Scientist: The site on this UspA domain-containing protein from sea anemones (Actiniaria) offers a strand's backbone hydrogen bonds amid oily and positively charged side chains. How does a 63-residue minibinder satisfy such a mixture?

The target is MSAGEKRRVVIPVDGSQHSERAFNWYRQHVHEPGDEVLIIHTQEQPTIPSSPYAYGGTVLPDEWNKAVDECIVNAKKLIEEYNKKCKEQGMTCRLFKGSGQPGETICQLAKDLSAKHVVMGSRGCGTIRRTLLGSVSDYCVHHSSVPVTVIPPTKKRQEK

The starting binder is MKKRKYRVRIEEAEQKKNFRAWWVILEDEEGEEWEILVAMPGKPSKKEAKAFVESFFGYVEIQ

Structure prediction before any mutation:
């Protein structure tokens, strides 16, 4: 067994089809035996739009508490889902839950564990050149200490 | 066990003070193309960027 020669790759996940596509793309096209896959999900606080005429200008406590509970449950389910995916695919993985700003937690994890690469998804249609980066991918592109690959929503270039 | 085979082209996308970004065009064995964005910290040359991409994604097999 090669000791201390692990290629570590950070894959942020958020339950969207874009992050799932990036994970599957890494698995299909990049993964090598011996890779250590660092799956990170950053739990964000829920955002509930308030009406300018809402009493007190705030969301009702019960609705806020329910939204928070749903975020916690969803994060746990997502993390467990990726643990299962990795085990079923024979991939060595480590699972991380972050809090705060997703881009910062992704870049910090990559630095802390000496990862070689961050592979993440993007929103949009068509080619990535016409796709606006999301706030998380834009942050990572600008601030990562390691290479960042952004996977488009489609595998084809269409010029027509 | 076998690496996938790609024809790899790389183009400059964005050059900033602290990173360089590259459009990477990969053509798979079925003739379908992907375009991905690879951002690399510092000031890698095009040669260095291509070497990184080829180490992770693929290479052209010449018949």
């Amino acid at each position: 067994m090669s000791a201390g020669e692990k290629r570590r790759v950070v894959i942020p996940v958020d339950g969207s089809q874009h992050s799932e596509r990036a994970f599957n793309w890494y698995r299909q096209h990049v993964h090598e035996p011996g890779d250590e896959v660092l799956i990170i999900h950053t739990q964000e606080q829920p955002t509930i739009p308030s009406s300018p005429y809402a009493y007190g200008g705030t969301v009702l406590p019960d609705e806020w508490n329910k939204a928070v509970d749903e975020c916690i449950v969803n994060a746990k389910k997502l993390i467990e889902e990726y643990n299962k995916k990795c085990k079923e695919q024979g991939m060595t993985c480590r699972l991380f839950k972050g809090s705060g700003q997703p881009g910062e937690t992704i870049c910090q994890l990559a630095k802390d564990l000496s990862a070689k690469h961050v592979v993440m998804g993007s929103r949009g249609c068509g080619t990535i050149r016409r796709t606006l980066l999301g706030s998380v991918s834009d942050y990572c592109v600008h601030h990562s200490s390691v290479p960042v690959t952004v996977i488009p929503p489609t595998k084809k270039r269409q010029e027509k | 066990m076998k690496k996938r085979k790609y024809r790899v082209r790389i183009e400059e996308a964005e050059q900033k003070k602290n990173f360089r970004a590259w459009w990477v065009i990969l053509e798979d064995e079925e003739g379908e193309e992907w375009e991905i964005l690879v951002a690399m910290p510092g000031k890698p040359s095009k040669k260095e960027a291509k070497a990184f991409v080829e180490s992770f994604f693929g290479y052209v097999e010449i018949q």

Colleague: It begins by pairing its third strand with that target strand and laying a helix nearby. Every structure and binding outcome here is a computed prediction, with no measurement behind it. We compare each mutant with the incumbent, the best design so far.

Scientist: Binder Ile25, in the second strand, just grazes target Arg129. Is Ile25 to Thr better, worse or the same for binding?

Colleague: Better, by prediction, so it becomes the incumbent. Thr25 makes no lasting target contact, and binder Trp34 leaves target Lys155. Threonine keeps a strand-friendly branched shape with less oily surface, but the contacts don't explain the gain.

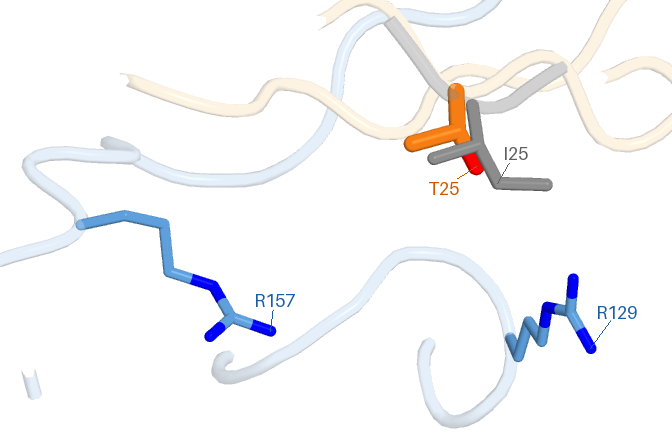
Ile25 to Thr near target Arg129 and Arg157, with the old side chain gray, the new one orange and target residues blue. Dashes in these pictures mark polar contacts in a single prediction; the text goes by what most predictions agree on, which may be fewer bonds.

Scientist: Binder Trp23 rests on target Ile128 and Arg129, and the helix's Phe56 on target Arg7, Val30, Lys116 and His117. Does Trp23 to Gln with Phe56 to Asp undermine the incumbent?

Colleague: Yes, severely: the predicted complex has no reliable arrangement. Losing two aromatic surfaces probably costs packing, though neither mutation can be blamed individually.

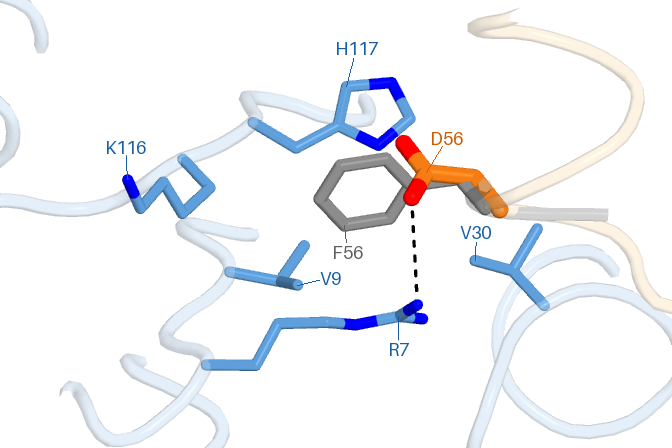
Phe56 to Asp, with target Arg7, Val30, Lys116 and His117.

Scientist: Binder Glu33, in the third strand, only brushes target Lys155. Is complex formation favoured or disfavoured by Glu33 to Val?

Colleague: Strongly disfavoured in the model, with no dependable placement of the binder. The negative charge may matter near that lysine, but so faint a contact hardly explains the loss.

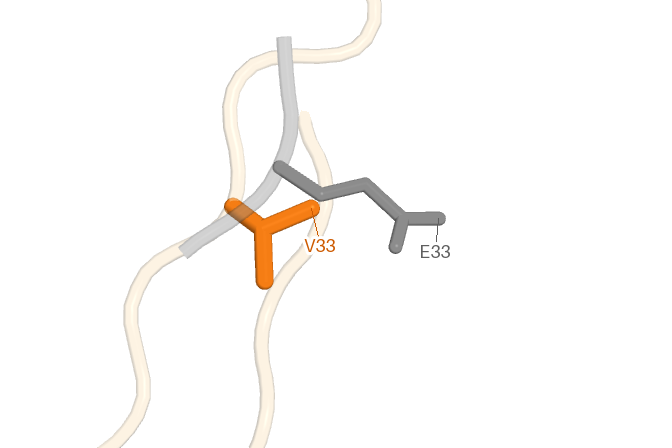
Glu33 to Val laid onto the earlier design's pose, with no target residue close enough to draw.

Scientist: Take Glu33 to Asn together with Pro41 to Ala, where the proline nestles against target Ser145, Val146 and Pro147. How would you characterise the outcome?

Colleague: Predicted binding is greatly impaired, and the binder's position is uncertain. Removing either the charge or the proline ring could be responsible.

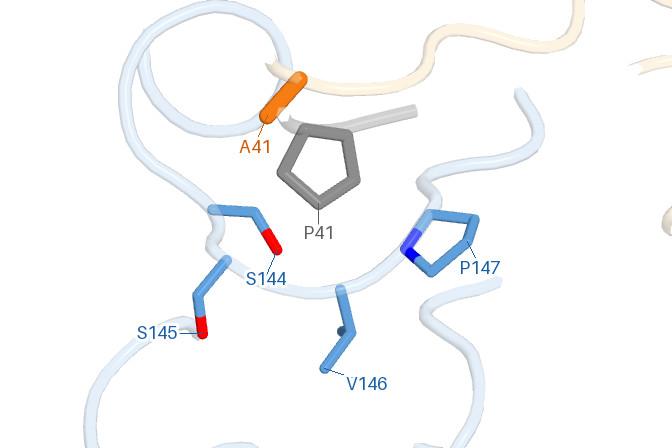
Pro41 to Ala, with target Ser145, Val146 and Pro147.

Scientist: Back to Phe56, lying against target Arg7, Val30, Lys116 and His117. Is Phe56 to Lys better, worse or the same?

Colleague: Much worse, as computed. Lys56 brings a positive charge close to target Arg7, the binder shifts, and its Trp34 loses target His29. Repulsion is a likely contributor.

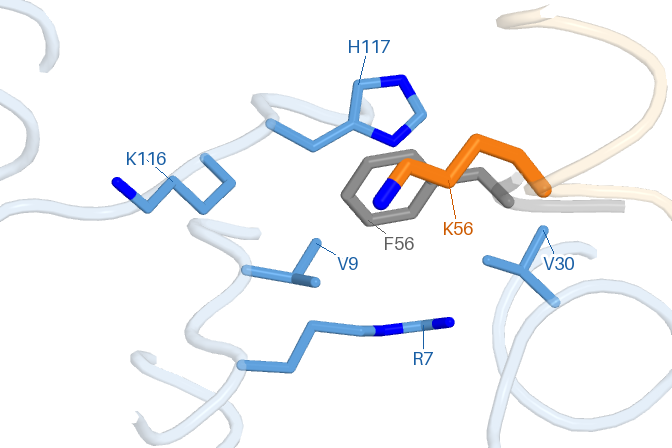
Phe56 to Lys, with target Arg7, Val30, Lys116 and His117.

Scientist: Does Phe56 to Tyr, at that same patch, undermine the incumbent?

Colleague: Yes, the predicted loss is large, with no convincing docking. Tyrosine adds only a hydroxyl, so the spot may lack room or a partner for that polar tip.

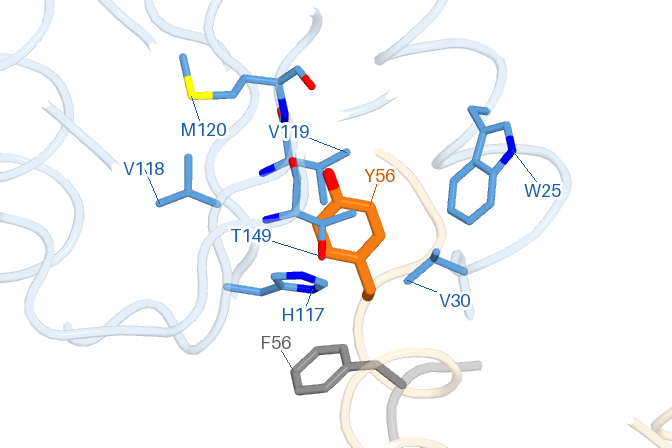
Phe56 to Tyr laid onto the earlier design's pose, with target Trp25, Val30 and His117.

Scientist: Binder Glu32 forms a salt bridge with target Lys156. Is the complex favoured or disfavoured by Glu32 to Ala?

Colleague: Disfavoured, the model says. Ala32 holds no target contact, the binder moves, and its Glu11, Trp23 and Glu35 all lose target Arg129. The original bridge may help set the whole orientation.

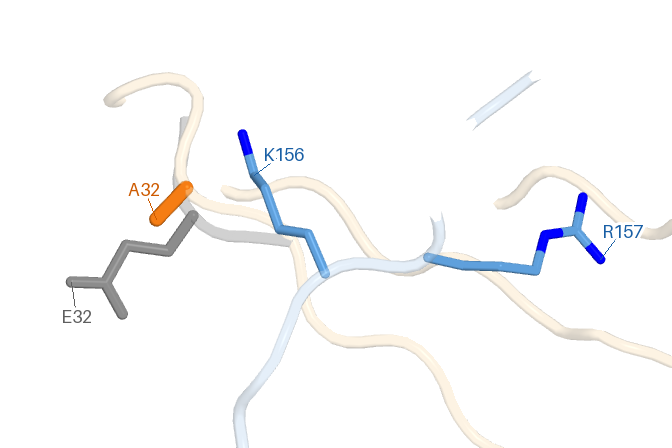
Glu32 to Ala, with target Lys156 and Arg157.

Scientist: Binder Met1 has no regular target contact, while Phe56 still covers target Arg7, Val30, Lys116 and His117. What is the outcome of Met1 to Pro with Phe56 to Met?

Colleague: Predicted binding improves, and both mutations join Thr25 in the incumbent. Pro1 stays clear of the target, while Met56 lies against target Val30 and His117. A flexible, nonpolar chain plausibly suits a spot where charged or hydroxyl-bearing replacements fare poorly, but the credit cannot be assigned to either mutation alone.

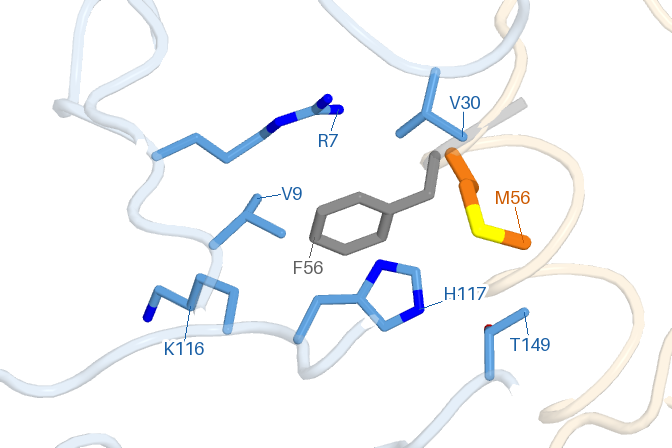
Phe56 to Met, with target Arg7, Val30, Lys116 and His117.

Scientist: Is Pro41 to Phe, at the contact with target Ser145, Val146 and Pro147, better, worse or the same?

Colleague: Far worse in the prediction. Phe41 keeps only Ser145 of those three, although binder Trp34 gains target Trp25. The large ring probably cannot sit as snugly against this loop as proline does.

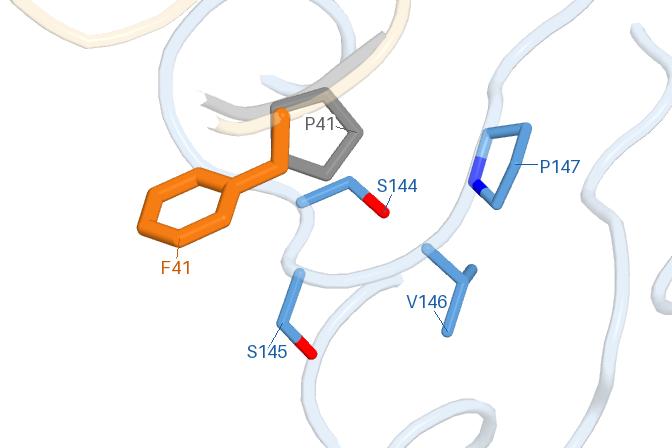
Pro41 to Phe, with target Ser145, Val146 and Pro147.

Scientist: Binder Ile36, in the third strand, touches target Trp25, Thr149 and Ile151. Does Ile36 to Val undermine anything?

Colleague: No, it is expected to keep pace, and the incumbent retains Ile36. Valine reaches the same three partners, though binder Leu37 loses its packing against target Val150. A slightly smaller branched hydrophobe seems sufficient.

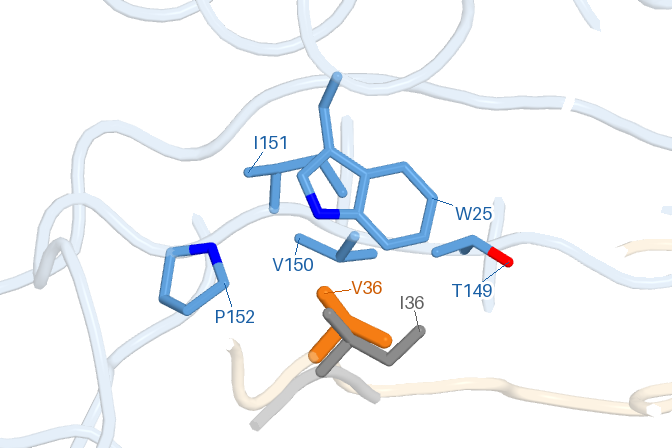
Ile36 to Val, with target Trp25, Thr149 and Ile151.

Scientist: On the same strand, binder Trp34 leans on target His29 and Lys155. Does Trp34 to Tyr favour or disfavour the complex?

Colleague: The model favours it, and Tyr34 is carried forward. It keeps target His29 but not Lys155, and binder Lys3 loses its salt bridge to target Glu32. The smaller ring may sit more comfortably by the histidine, but no new contact accounts for the gain.

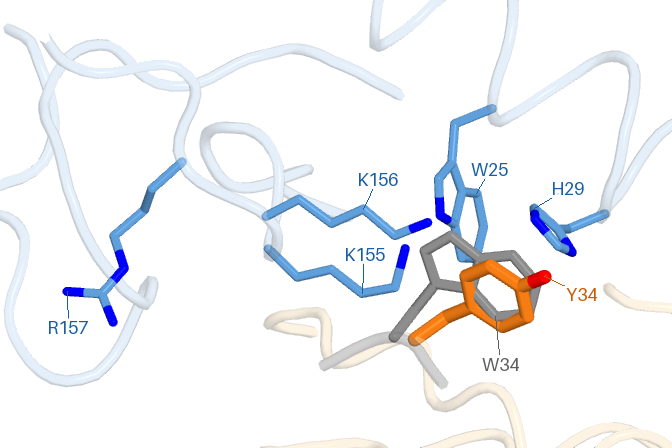
Trp34 to Tyr, with target Trp25, His29 and Lys155.

Scientist: In the binder's helix, Phe57 sits against target Trp25, Val30 and His117. How do you characterise Phe57 to Ile?

Colleague: As greatly impaired binding, by prediction. Ile57 loses all three and merely skims target His29. Being hydrophobic is apparently not enough without the ring's reach and flat face.

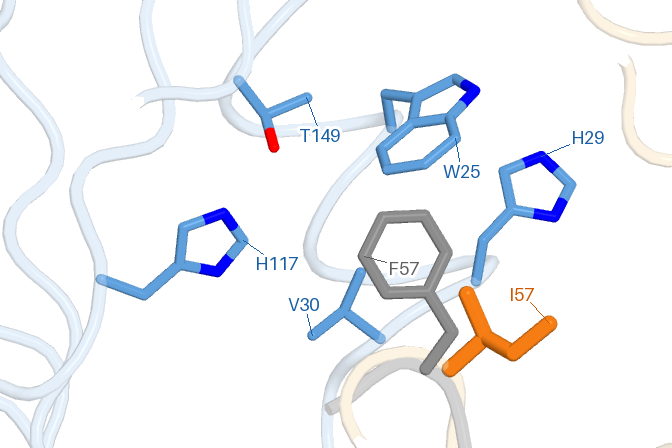
Phe57 to Ile, with target Trp25, His29, Val30 and His117.

Scientist: Binder Phe52, also helical, contacts target His117 and Pro147. Is Phe52 to His better, worse or the same?

Colleague: Worse, as modelled, even though His52 keeps both partners. A smaller, more polar ring probably gains less from being buried against them.

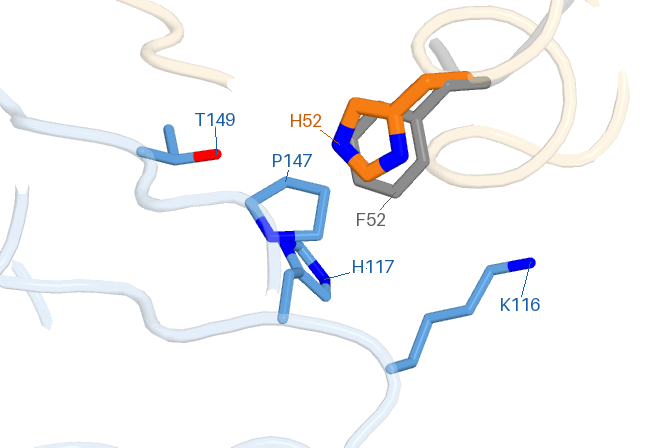
Phe52 to His, with target His117 and Pro147.

Scientist: Lys46, earlier in the binder's helix, has no persistent target contact. Does Lys46 to Arg undermine the incumbent?

Colleague: Yes, predicted binding weakens. Arg46 keeps the charge and likewise stays off the target, so the contacts offer no explanation.

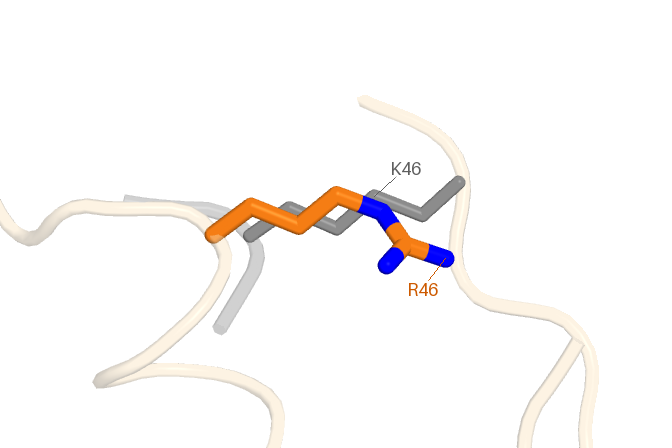
Lys46 to Arg, with no target residue close enough to draw.

Scientist: Return to Phe57, against target Trp25, Val30 and His117. Is the complex favoured or disfavoured by Phe57 to Tyr?

Colleague: Heavily disfavoured in the computation. Tyr57 keeps target Trp25 and Val30 but trades His117 for His29. Binder Lys3 regains its bridge to target Glu32, while binder Ser55 loses a backbone hydrogen bond to target Arg7. Together with the isoleucine result, this suggests a close fit to phenylalanine's shape.

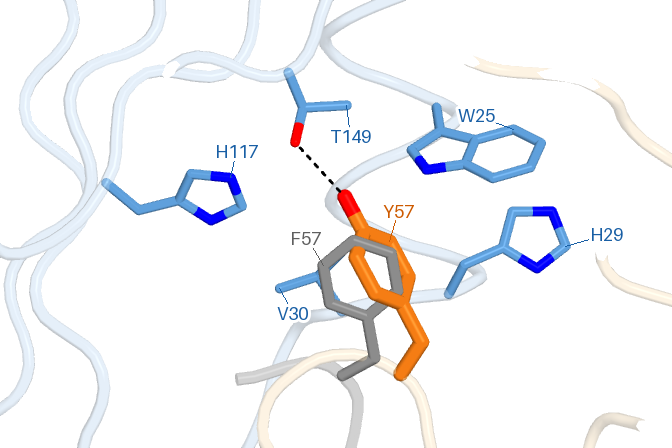
Phe57 to Tyr, with target Trp25, His29, Val30 and His117.

Scientist: Now combine Phe52 to His, beside target His117 and Pro147, with Ser55 to Glu, where the backbone bonds to target Arg7. What is the outcome?

Colleague: Predicted binding is impaired. His52 keeps its partners, and Glu55 retains the backbone bond while adding packing and a salt bridge with target Lys116. His52 alone also falls short, so the bridge seems unable to make up for it; Glu55 by itself remains untested.

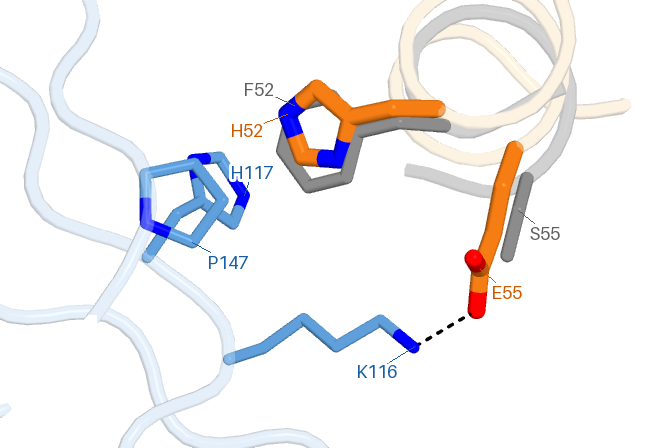
Phe52 to His and Ser55 to Glu, with target Lys116, His117 and Pro147.

Scientist: Is Pro41 to Glu, facing target Ser145, Val146 and Pro147, better, worse or the same?

Colleague: Much worse, according to the model. Like phenylalanine, glutamate keeps only target Ser145. Such different replacements losing the same contacts suggests that proline's compact, rigid ring is what fits.

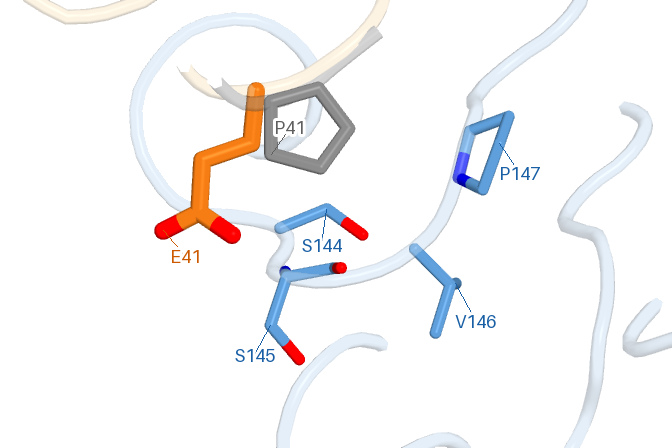
Pro41 to Glu, with target Ser145, Val146 and Pro147.

Scientist: Binder Leu37 shares a backbone hydrogen bond with target Val150. Does Leu37 to Pro undermine the incumbent?

Colleague: Yes, drastically, with no trustworthy complex predicted. Proline has no backbone NH to donate and tends to distort strands, so it probably breaks the pairing.

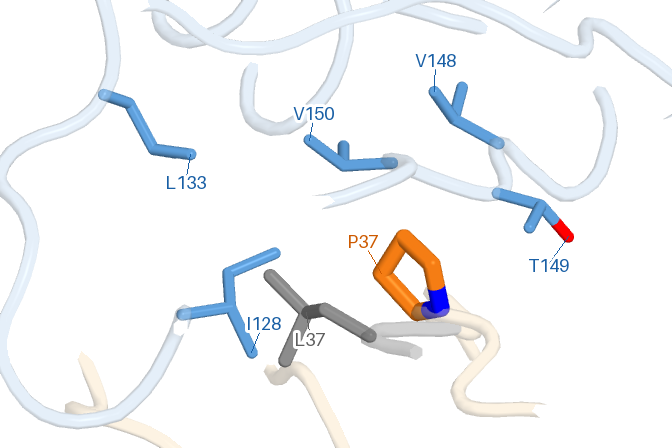
Leu37 to Pro laid onto the earlier design's pose, with target Val148, Thr149 and Val150.

Scientist: Which design comes out best overall?

Colleague: The one carrying Met1 to Pro, Ile25 to Thr, Trp34 to Tyr and Phe56 to Met. It is predicted to bind far better than the starting design, with a confidently modelled interface.

Its sequence is PKKRKYRVRIEEAEQKKNFRAWWVTLEDEEGEEYEILVAMPGKPSKKEAKAFVESMFGYVEIQ

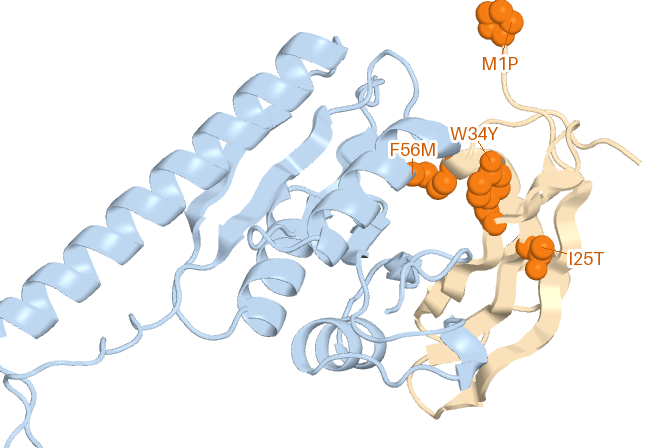
The final complex, with the target pale blue, the binder pale orange and side chains that differ from the start as orange spheres.

Scientist: So what does this target want from a binder?

Colleague: The predictions favour an unbroken paired strand, with binder Leu37 and Ala39 bonded to the backbone of target Val150 and Val148. Along it, they favour tyrosine at 34 against target His29, isoleucine or valine at 36, and proline at 41. In the helix, they prefer phenylalanine at 52 and 57, around target His117, with methionine at 56, supported only alongside Pro1.

Binder Trp23, Glu11 and Glu35 engage target Arg129, though none is mutated alone. Glu32, Glu33 and Lys46 look worth keeping despite having no steady target contact in the final model. The predictions argue against proline at 37, lysine at 56, tyrosine at 56 or 57, and trading a well-fitted ring at 41, 52 or 57 for another shape or a more polar group.